Substitutions in a nanobody modelled against a cystatin domain-containing protein

The site on this eukaryotic cystatin domain-containing protein poses a mixed chemical problem. A helical surface carries acidic, basic and nonpolar side chains close together, and beside it runs a strand with backbone groups available for hydrogen bonding. A binder has to accommodate both charges, cover the nonpolar patches and meet the strand in register. All structures and changes in binding described here come from computational prediction, with no laboratory measurement.

Target sequence: MSSVSKNQMGPVKDVDPKIAEIVSTREIKHAAIHALHEKHRENKMHKFVEDNFQEHVQAWKPLKYAEEVVAYGVNYFVKVQIAPTLCVHIRVHRQKHHDVWDFYSLHETIKHNQATCIWTIDEPLVYFNA

Starting nanobody sequence: QVQLVESGGGLVQPGGSLRLSCAASGFTSDKILYAWFRQAPGKEREGVSWLDAATGSTTYVDSVKDRFTISRHNANNTVYLQMNMLKPEDTAIYYCAAFPLSGRVRIGLSSYYWGQGTQVTVSS

Modelled complex:
């Protein structure tokens, strides 16, 4: 019987140069912020989030990350600042046998009974599977 | 079927200007990051400018900032690169490129759609 996949996220660390480079590509930045704005539009969140696209791109600053080694590669969970007090938490994946990186998703949570992908700078980076 | 067709390249003197055009077709969404890349002889292909079609957001590498302007005419979905104050080091094949921003996003040049390229030569 195969082992059950585990929530084995390693320790949260200050982001290193390689992870910062990967998650700060224009492709990932734009894809992640589009995903943020689409999610908030679906939940009818405050319109000011949609109007801040360029500011989120300009403020984009990876802060912390953690790793999860899985059978098919490594998952990276990255806390990224997008405004003075606001962050998103993103998941990217590196394939086991290749230097191939995929952006998967933003971490959703519930705040004030609404789904959101916005985290504060002080909230911890935690595991998610989405 | 996605197509990107560049035009507007040529020979120009230092300090001169050129406008490149890229006719884009076959995309079903505006969640596209359009880009211009260039490749000088013996060098790796490098990005020079990007435009997010859905938002109009633009970025540039430092070496072309304030000299090059990327823009898009929405009605005919043509992407432009206005190149001013051209220098000999701008000599390269220029490629129009497009990166879909929705779904699972894979990093790398192979994830872009590419045009055929247009030659820009800056010489006295």
């Amino acid at each position: 019987m195969s082992s059950v996949s585990k929530n084995q996220m390693g320790p949260v660390k200050d982001v290193d140069p390689k992870i910062a480079e990967i998650v700060s590509t224009r492709e990932i930045k734009h894809a992640a912020i589009h995903a943020l704005h689409e999610k908030h539009r679906e939940n009818k969140m405050h319109k000011f989030v949609e109007d801040n696209f360029q500011e989120h791109v300009q403020a984009w600053k990876p802060l912390k990350y953690a790793e999860e080694v899985v059978a098919y590669g490594v998952n990276y969970f990255v806390k990224v600042q997008i405004a003075p007090t606001l962050c998103v938490h993103i998941r990217v994946h590196r394939q086991k046998h290749h230097d191939v990186w995929d952006f998967y998703s933003l971490h959703e949570t519930i705040k004030h009974n609404q789904a959101t992908c916005i985290w504060t700078i002080d909230e911890p980076l935690v595991y998610f599977n989405a | 079927q996605v197509q990107l067709v560049e035009s507007g390249g040529g020979l120009v003197q230092p300090g001169g200007s050129l406008r490149l055009s890229c006719a884009a077709s076959g995309f079903t969404s505006d969640k596209i990051l359009y880009a211009w890349f260039r490749q000088a002889p013996g060098k790796e292909r490098e990005g020079v400018s990007w435009l997010d079609a859905a938002t109009g957001s633009t970025t540039y590498v430092d070496s072309v900032k304030d000299r090059f302007t990327i823009s898009r005419h929405n009605a005919n979905n043509t992407v432009y690169l206005q190149m001013n104050m051209l220098k000999p080091e701008d000599t390269a094949i220029y490629y129009c490129a497009a990166f879909p921003l929705s779904g699972r996003v894979r990093i790398g040049l192979s994830s872009y759609y590419w045009g055929q390229g247009t030659q820009v030569t800056v010489s006295s």

Residues are numbered sequentially along each chain, without an antibody numbering scheme. In the starting model, the binder's CDR1 and CDR2 loops face the target's helices, while CDR3 spans the helical surface and pairs with the strand at target Trp101 and Phe103. Each round makes substitutions in the running best, initially the starting nanobody, and is compared with it.

Round 1 combines T59D in CDR2 with G103K in CDR3, and predicted binding is improved. Binder Thr59 hydrogen-bonds to target Arg26, and the negatively charged aspartate turns this into a salt bridge. Binder Gly103 has no steady contact, and the lysine only grazes target Glu38, Phe103 and Tyr104. The charge pair is a plausible contributor, but the two effects cannot be separated. Both substitutions enter the running best.

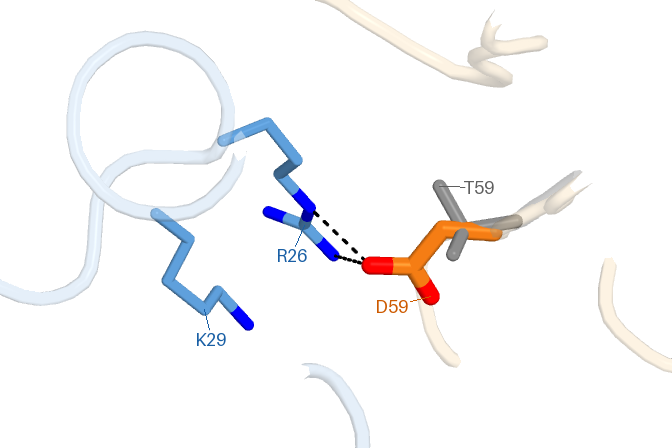
T59D with target Arg26 and Lys29, showing the old side chain in gray, the new one in orange and target residues in blue. Throughout, dashed lines are the polar contacts of just the one model drawn; only those that persist from model to model count as bonds in the text.

Round 2 makes R106L in CDR3, and computed binding goes down sharply. Binder Arg106 lies along target Val100 and Asp102 and forms a salt bridge with the aspartate. Leucine still touches Asp102 but offers it no countercharge and loses Val100, while binder Val105 loses its packing against target Phe103. The arginine's charge and reach probably both matter.

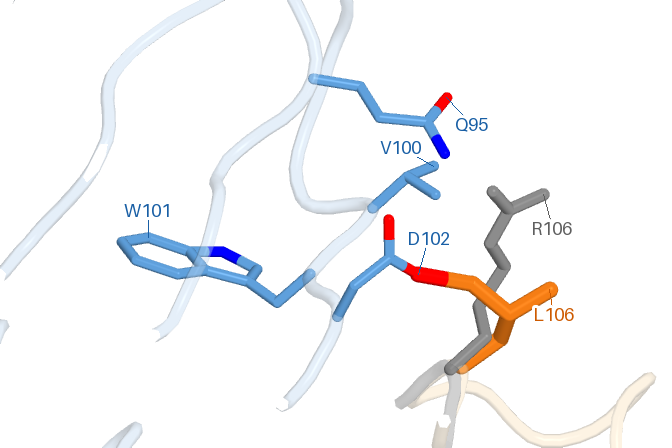
R106L beside target Gln95, Val100, Trp101 and Asp102.

Round 3 pairs F99Y with R106E, both in CDR3, and the design is predicted to bind far worse. Binder Tyr99 rests against target Glu27 as the phenylalanine does. Binder Glu106, however, replaces the salt bridge with a negative charge close to target Asp102. Repulsion is a likely cost, although the tyrosine's share is unknown. New polar contacts around CDR2 do not compensate.

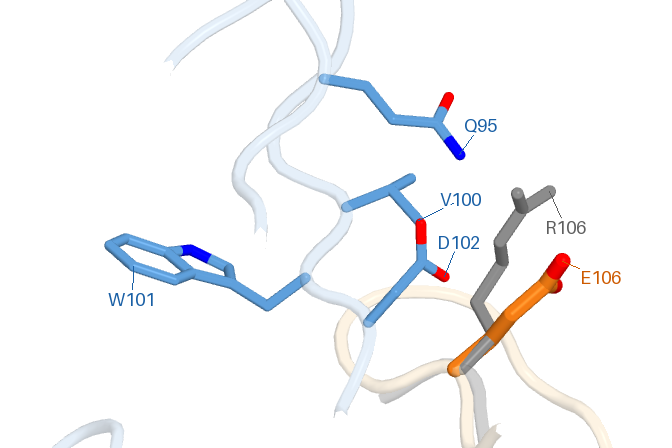
R106E with target Gln95, Val100, Trp101 and Asp102.

With L33F in CDR1 and R104E in CDR3, round 4 scores below the running best. Binder Leu33 touches target Arg26 and His30, whereas the larger phenylalanine meets Glu27 and His30, and binder Asp52 loses its contacts with His30. Binder Arg104 sits against target Tyr104, though near the like-charged Arg91, and glutamate exchanges this for another like-charge approach, to target Asp102. Either crowding or repulsion could be responsible.

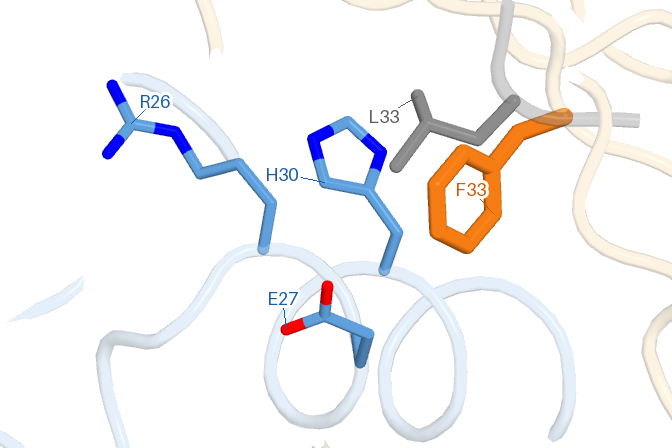
L33F near target Arg26, Glu27 and His30.

Round 5 introduces F99S and V105I in CDR3, and the modelled interaction gets weaker. The ring of binder Phe99 covers target Glu27, which serine scarcely reaches. Binder Ile105 keeps the valine's backbone hydrogen bond and packing with target Phe103, but trades target Ala31 for Glu27 and Ile28. The missing ring or the shifted packing may account for the loss.

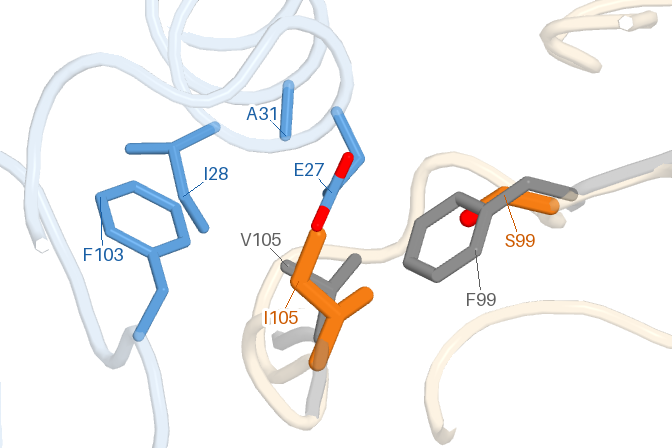
V105I and F99S with target Glu27, Ile28, Ala31 and Phe103.

In round 6, Y112R in CDR3 greatly reduces predicted binding. Binder Tyr112 both hydrogen-bonds to target Glu27 and lies against it. Arginine forms a salt bridge there but loses the packing, and binder Val105 loses its side-chain contact with target Phe103. A complementary charge appears to be a poor substitute for a rigid ring that also positions a hydroxyl.

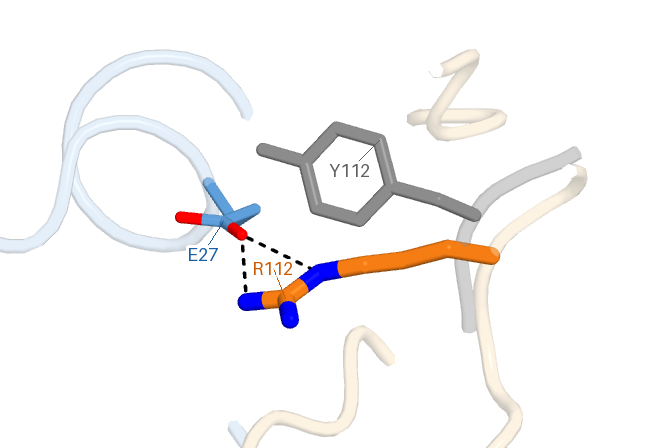
Y112R opposite target Glu27.

Round 7 places threonine at the same position, Y112T, and the modelled interaction becomes much weaker. Threonine retains a hydroxyl but is far shorter than tyrosine, and it makes no steady target contact. Binder Arg106 also loses its packing against target Asp102. A hydroxyl seems of little use without the reach to deliver it to target Glu27.

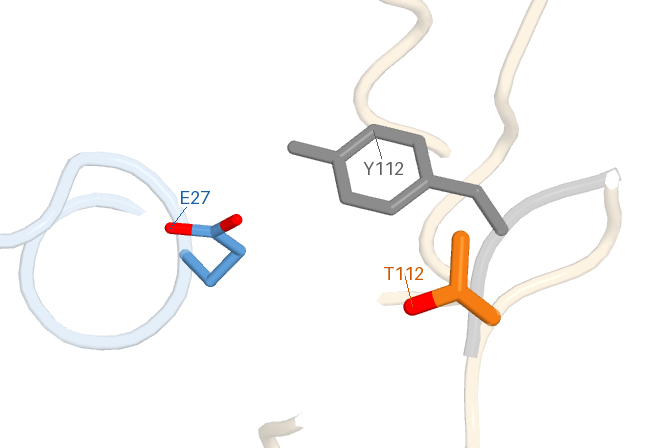
Y112T and target Glu27.

Round 8 combines D59Y in CDR2 with F99L in CDR3, and computed binding falls steeply. Binder Tyr59 gives up the salt bridge to target Arg26, instead lying against Arg26 and His30 and hydrogen-bonding to the histidine. Binder Leu99 preserves contact with target Glu27. Binder Asp52 and Ser57 both lose target Phe53, suggesting that the bulky tyrosine displaces CDR2, though the leucine may also contribute.

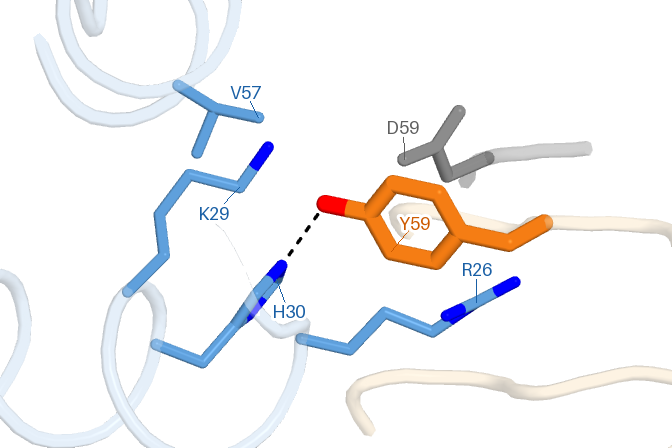
D59Y among target Arg26, Lys29, His30 and Val57.

Round 9 makes V105S in CDR3, and predicted binding is reduced. Serine keeps the backbone hydrogen bond to target Phe103 but loses the valine's nonpolar contacts with target Ala31 and Phe103. Because the backbone pairing survives, the result suggests that the side chain makes its own contribution by filling the space between helix and strand.

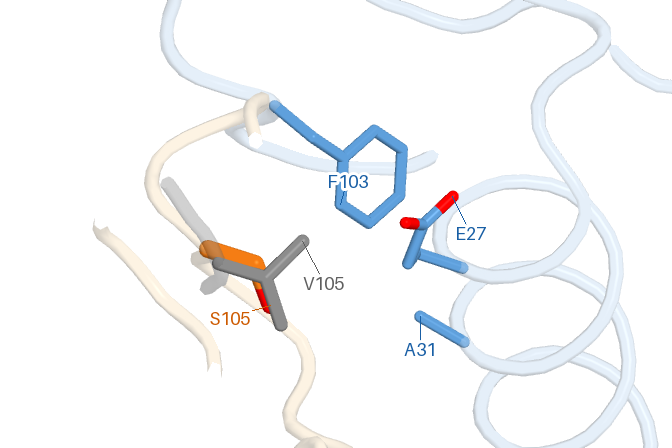
V105S with target Glu27, Ala31 and Phe103.

The CDR3 substitution Y112A, in round 10, scores below the running best. Alanine removes both the ring and the hydroxyl that engage target Glu27, leaving no steady contact. Binder Leu33 and Leu101 now touch Glu27, and binder Thr58 gains a backbone hydrogen bond to target Gln54. These adjustments may soften the loss, but the contacts do not settle why alanine costs less than threonine.

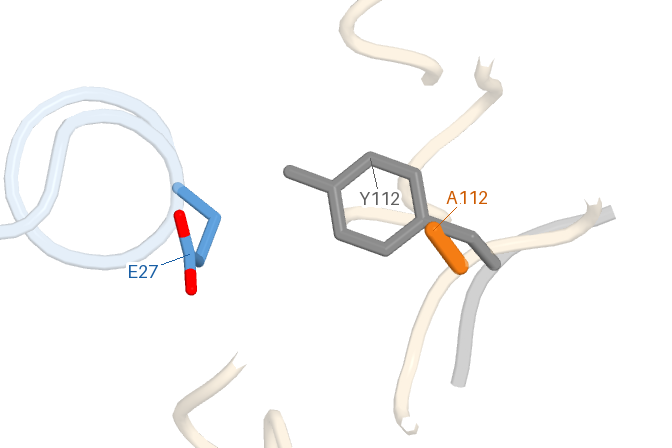
Y112A facing target Glu27.

Round 11 brings together W50M in CDR2 and F99L in CDR3, and the design is predicted to bind much worse. Binder Met50 keeps the tryptophan's contact with target Arg26 and adds His30, while binder Leu99 still meets target Glu27. Elsewhere, binder Asp52 loses target Phe53 and binder Val105 loses its packing with target Phe103. Flat aromatic rings may support the loops better than these flexible replacements, but neither substitution is tested alone.

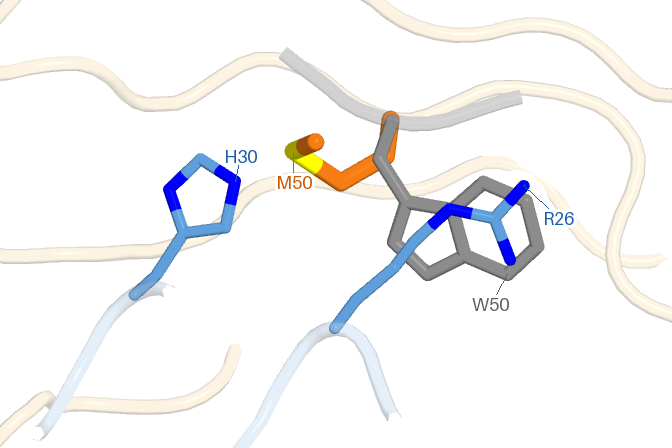
W50M next to target Arg26 and His30.

Round 12 makes L33I in CDR1 and R104S in CDR3, and computed binding goes down by a large margin. Binder Ile33 touches target Arg26 and His30, just as leucine does. Binder Ser104 loses the arginine's contact with target Tyr104, though it also removes the positive charge near target Arg91, and binder Ser57 separates from target Phe53. These modest changes do not readily explain so large a drop.

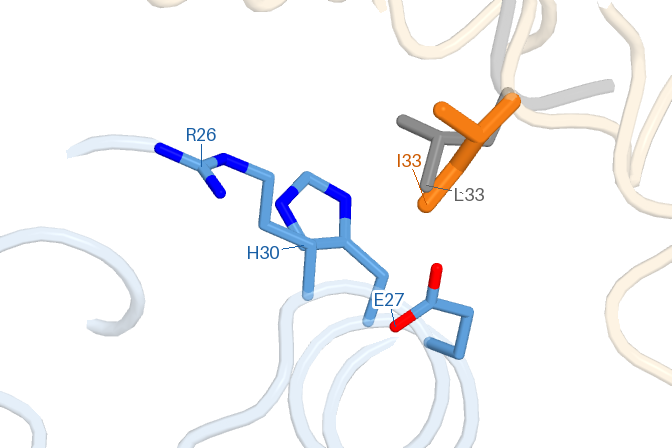
L33I with target Arg26, Glu27 and His30.

In round 13, D59S in CDR2 leaves predicted binding essentially unchanged. Serine replaces the salt bridge to target Arg26 with a hydrogen bond, and the backbone of binder Tyr60, in the framework, gains a hydrogen bond to the same arginine. The negative charge thus appears dispensable, which cautions against crediting the gain in round 1 to the salt bridge alone. The running best retains Asp59.

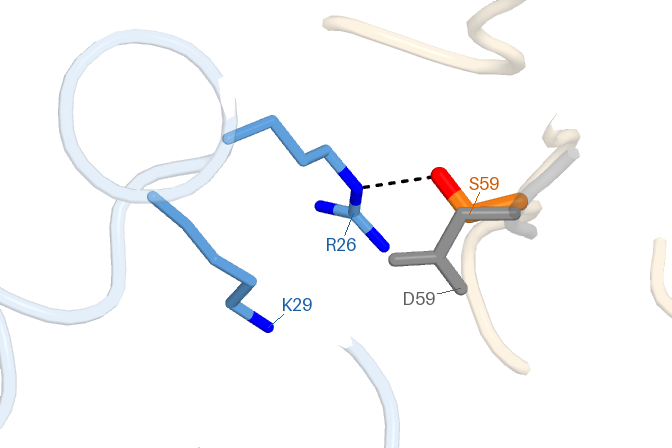
D59S beside target Arg26 and Lys29.

Round 14 pairs D59I in CDR2 with L101I in CDR3 and scores far below the running best. Binder Ile59 touches target Arg26, His30 and Val57, but its side chain can form neither a salt bridge nor a hydrogen bond. At binder position 101, isoleucine keeps target Ala31 and shifts from His30 to His34. Losing a polar partner for the arginine may be costly, as may the altered branching against the helix.

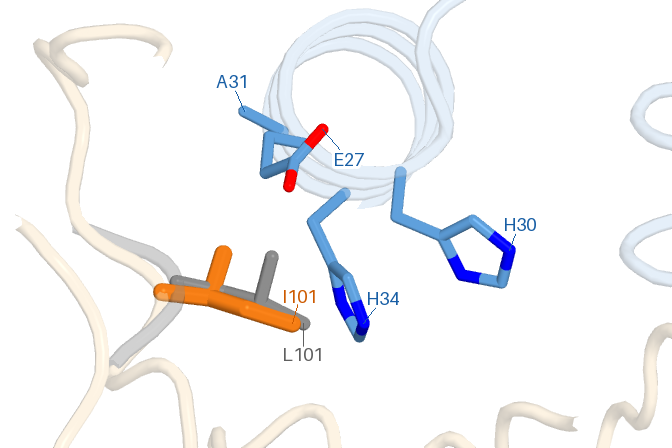
L101I near target Glu27, His30, Ala31 and His34.

Round 15 puts histidine at the same two positions, D59H and L101H, and predicted binding is strongly reduced. The substitutions remove the aspartate that pairs with target Arg26 and the leucine that covers target His30 and Ala31. The variant cannot be placed reliably on the target, so its contacts are unknown and offer no explanation.

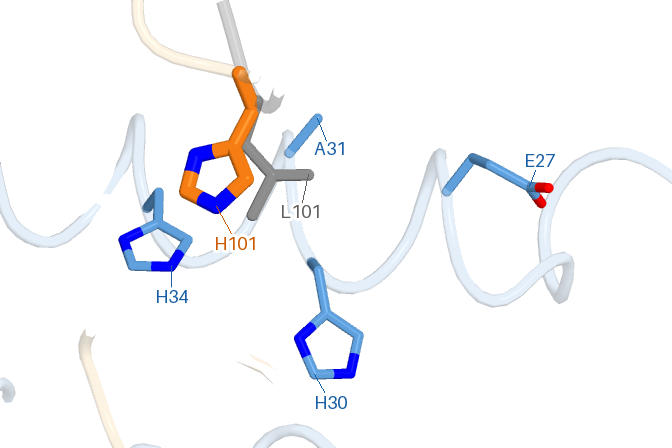
L101H, with the variant superimposed on the earlier design's pose, beside target Glu27, His30, Ala31 and His34.

With S57W and D59Y, both in CDR2, round 16 gives a much weaker modelled interaction. Binder Ser57 touches target Phe53 and hydrogen-bonds to Gln54; tryptophan loses that bond and spreads over target Arg26, His30, Phe53 and Val57. Binder Tyr59 touches Arg26 without a salt bridge. Binder Leu33 loses target His30 and binder Asp52 loses Phe53, so the large rings probably gain their contacts at the expense of their neighbours.

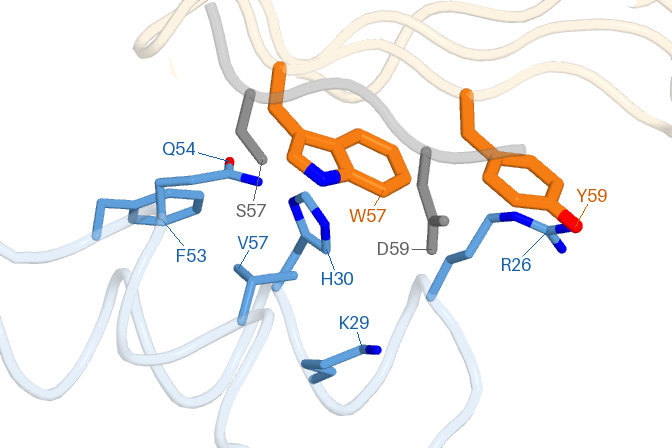
S57W and D59Y with target Arg26, Lys29, His30, Phe53, Gln54 and Val57.

Round 17 makes R106N in CDR3, and computed binding drops markedly. Asparagine is polar but short and neutral. It only brushes target Gln95, Val100, Trp101 and Asp102, losing both the arginine's packing and its salt bridge. Together with the leucine and glutamate variants, this points to a preference for a long, positively charged side chain.

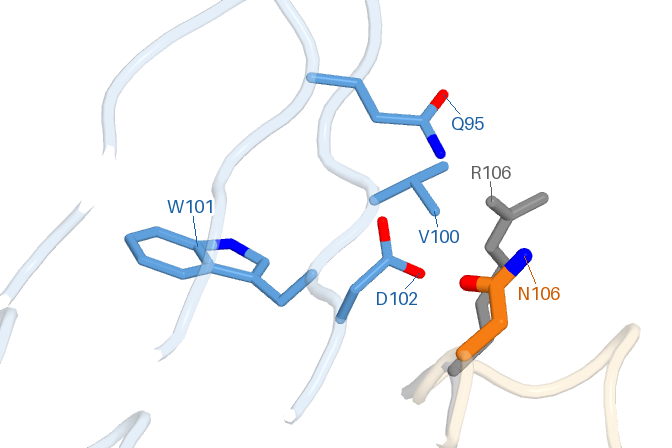
R106N alongside target Gln95, Val100, Trp101 and Asp102.

Round 18 makes D52L in CDR2, and the design is predicted to bind better. Binder Asp52 hydrogen-bonds to target His30 and His34 and touches Phe53. Leucine gives up those bonds and settles against target Ile33 and His34. Nearby, binder Thr55 gains contact with target His37, and a hydrogen bond to target Gln54 now comes from the backbone of binder Thr58 instead of Ser57. Burying a carboxylate means stripping away its water, so leucine may suit this partly nonpolar patch better despite the lost bonds. D52L joins the running best.

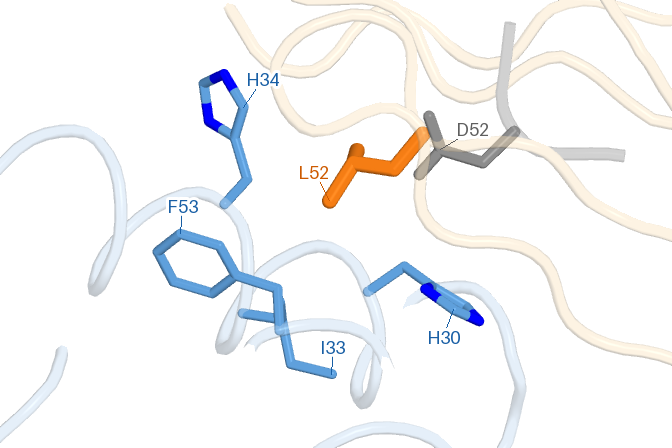
D52L with target His30, Ile33, His34 and Phe53.

The best design overall carries D52L, T59D and G103K. It is predicted to bind far better than the starting nanobody, and its interface is modelled with confidence. In this model, binder Asp59 forms salt bridges with target Arg26 and Lys29, while binder Lys103 makes no steady target contact.

Final nanobody sequence: QVQLVESGGGLVQPGGSLRLSCAASGFTSDKILYAWFRQAPGKEREGVSWLLAATGSTDYVDSVKDRFTISRHNANNTVYLQMNMLKPEDTAIYYCAAFPLSKRVRIGLSSYYWGQGTQVTVSS

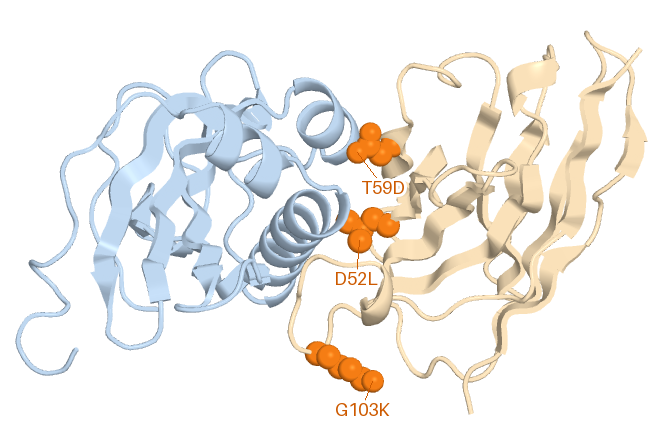
The whole final complex, with the target in pale blue, the binder in pale orange and the side chains that differ from the start as orange spheres.

Against this target, the predictions favor three binder side chains in CDR3, each supported by single substitutions: a long, positive Arg106 for target Val100 and Asp102, an aromatic hydrogen-bond donor, Tyr112, for target Glu27, and a compact, nonpolar Val105 between target Ala31 and Phe103. In CDR2 they favor a nonpolar leucine at position 52, against target Ile33 and His34, and a small polar residue at position 59, where aspartate and serine serve about equally beside target Arg26.

The backbone pairing of binder Val105 and Ile107 with the target strand, and the salt bridge from binder Lys31 to target Glu38, are present in both the starting and final models, but their importance is untested. Binder Leu33, Trp50, Ser57, Phe99, Leu101 and Arg104 are reasonable to retain, although each is changed only in combination. The predictions disfavor shortening or neutralizing binder residue 106, removing the ring at 112 and making 105 polar. Less directly, they argue against acidic side chains near target Asp102 and bulky ones at binder positions 57 and 59.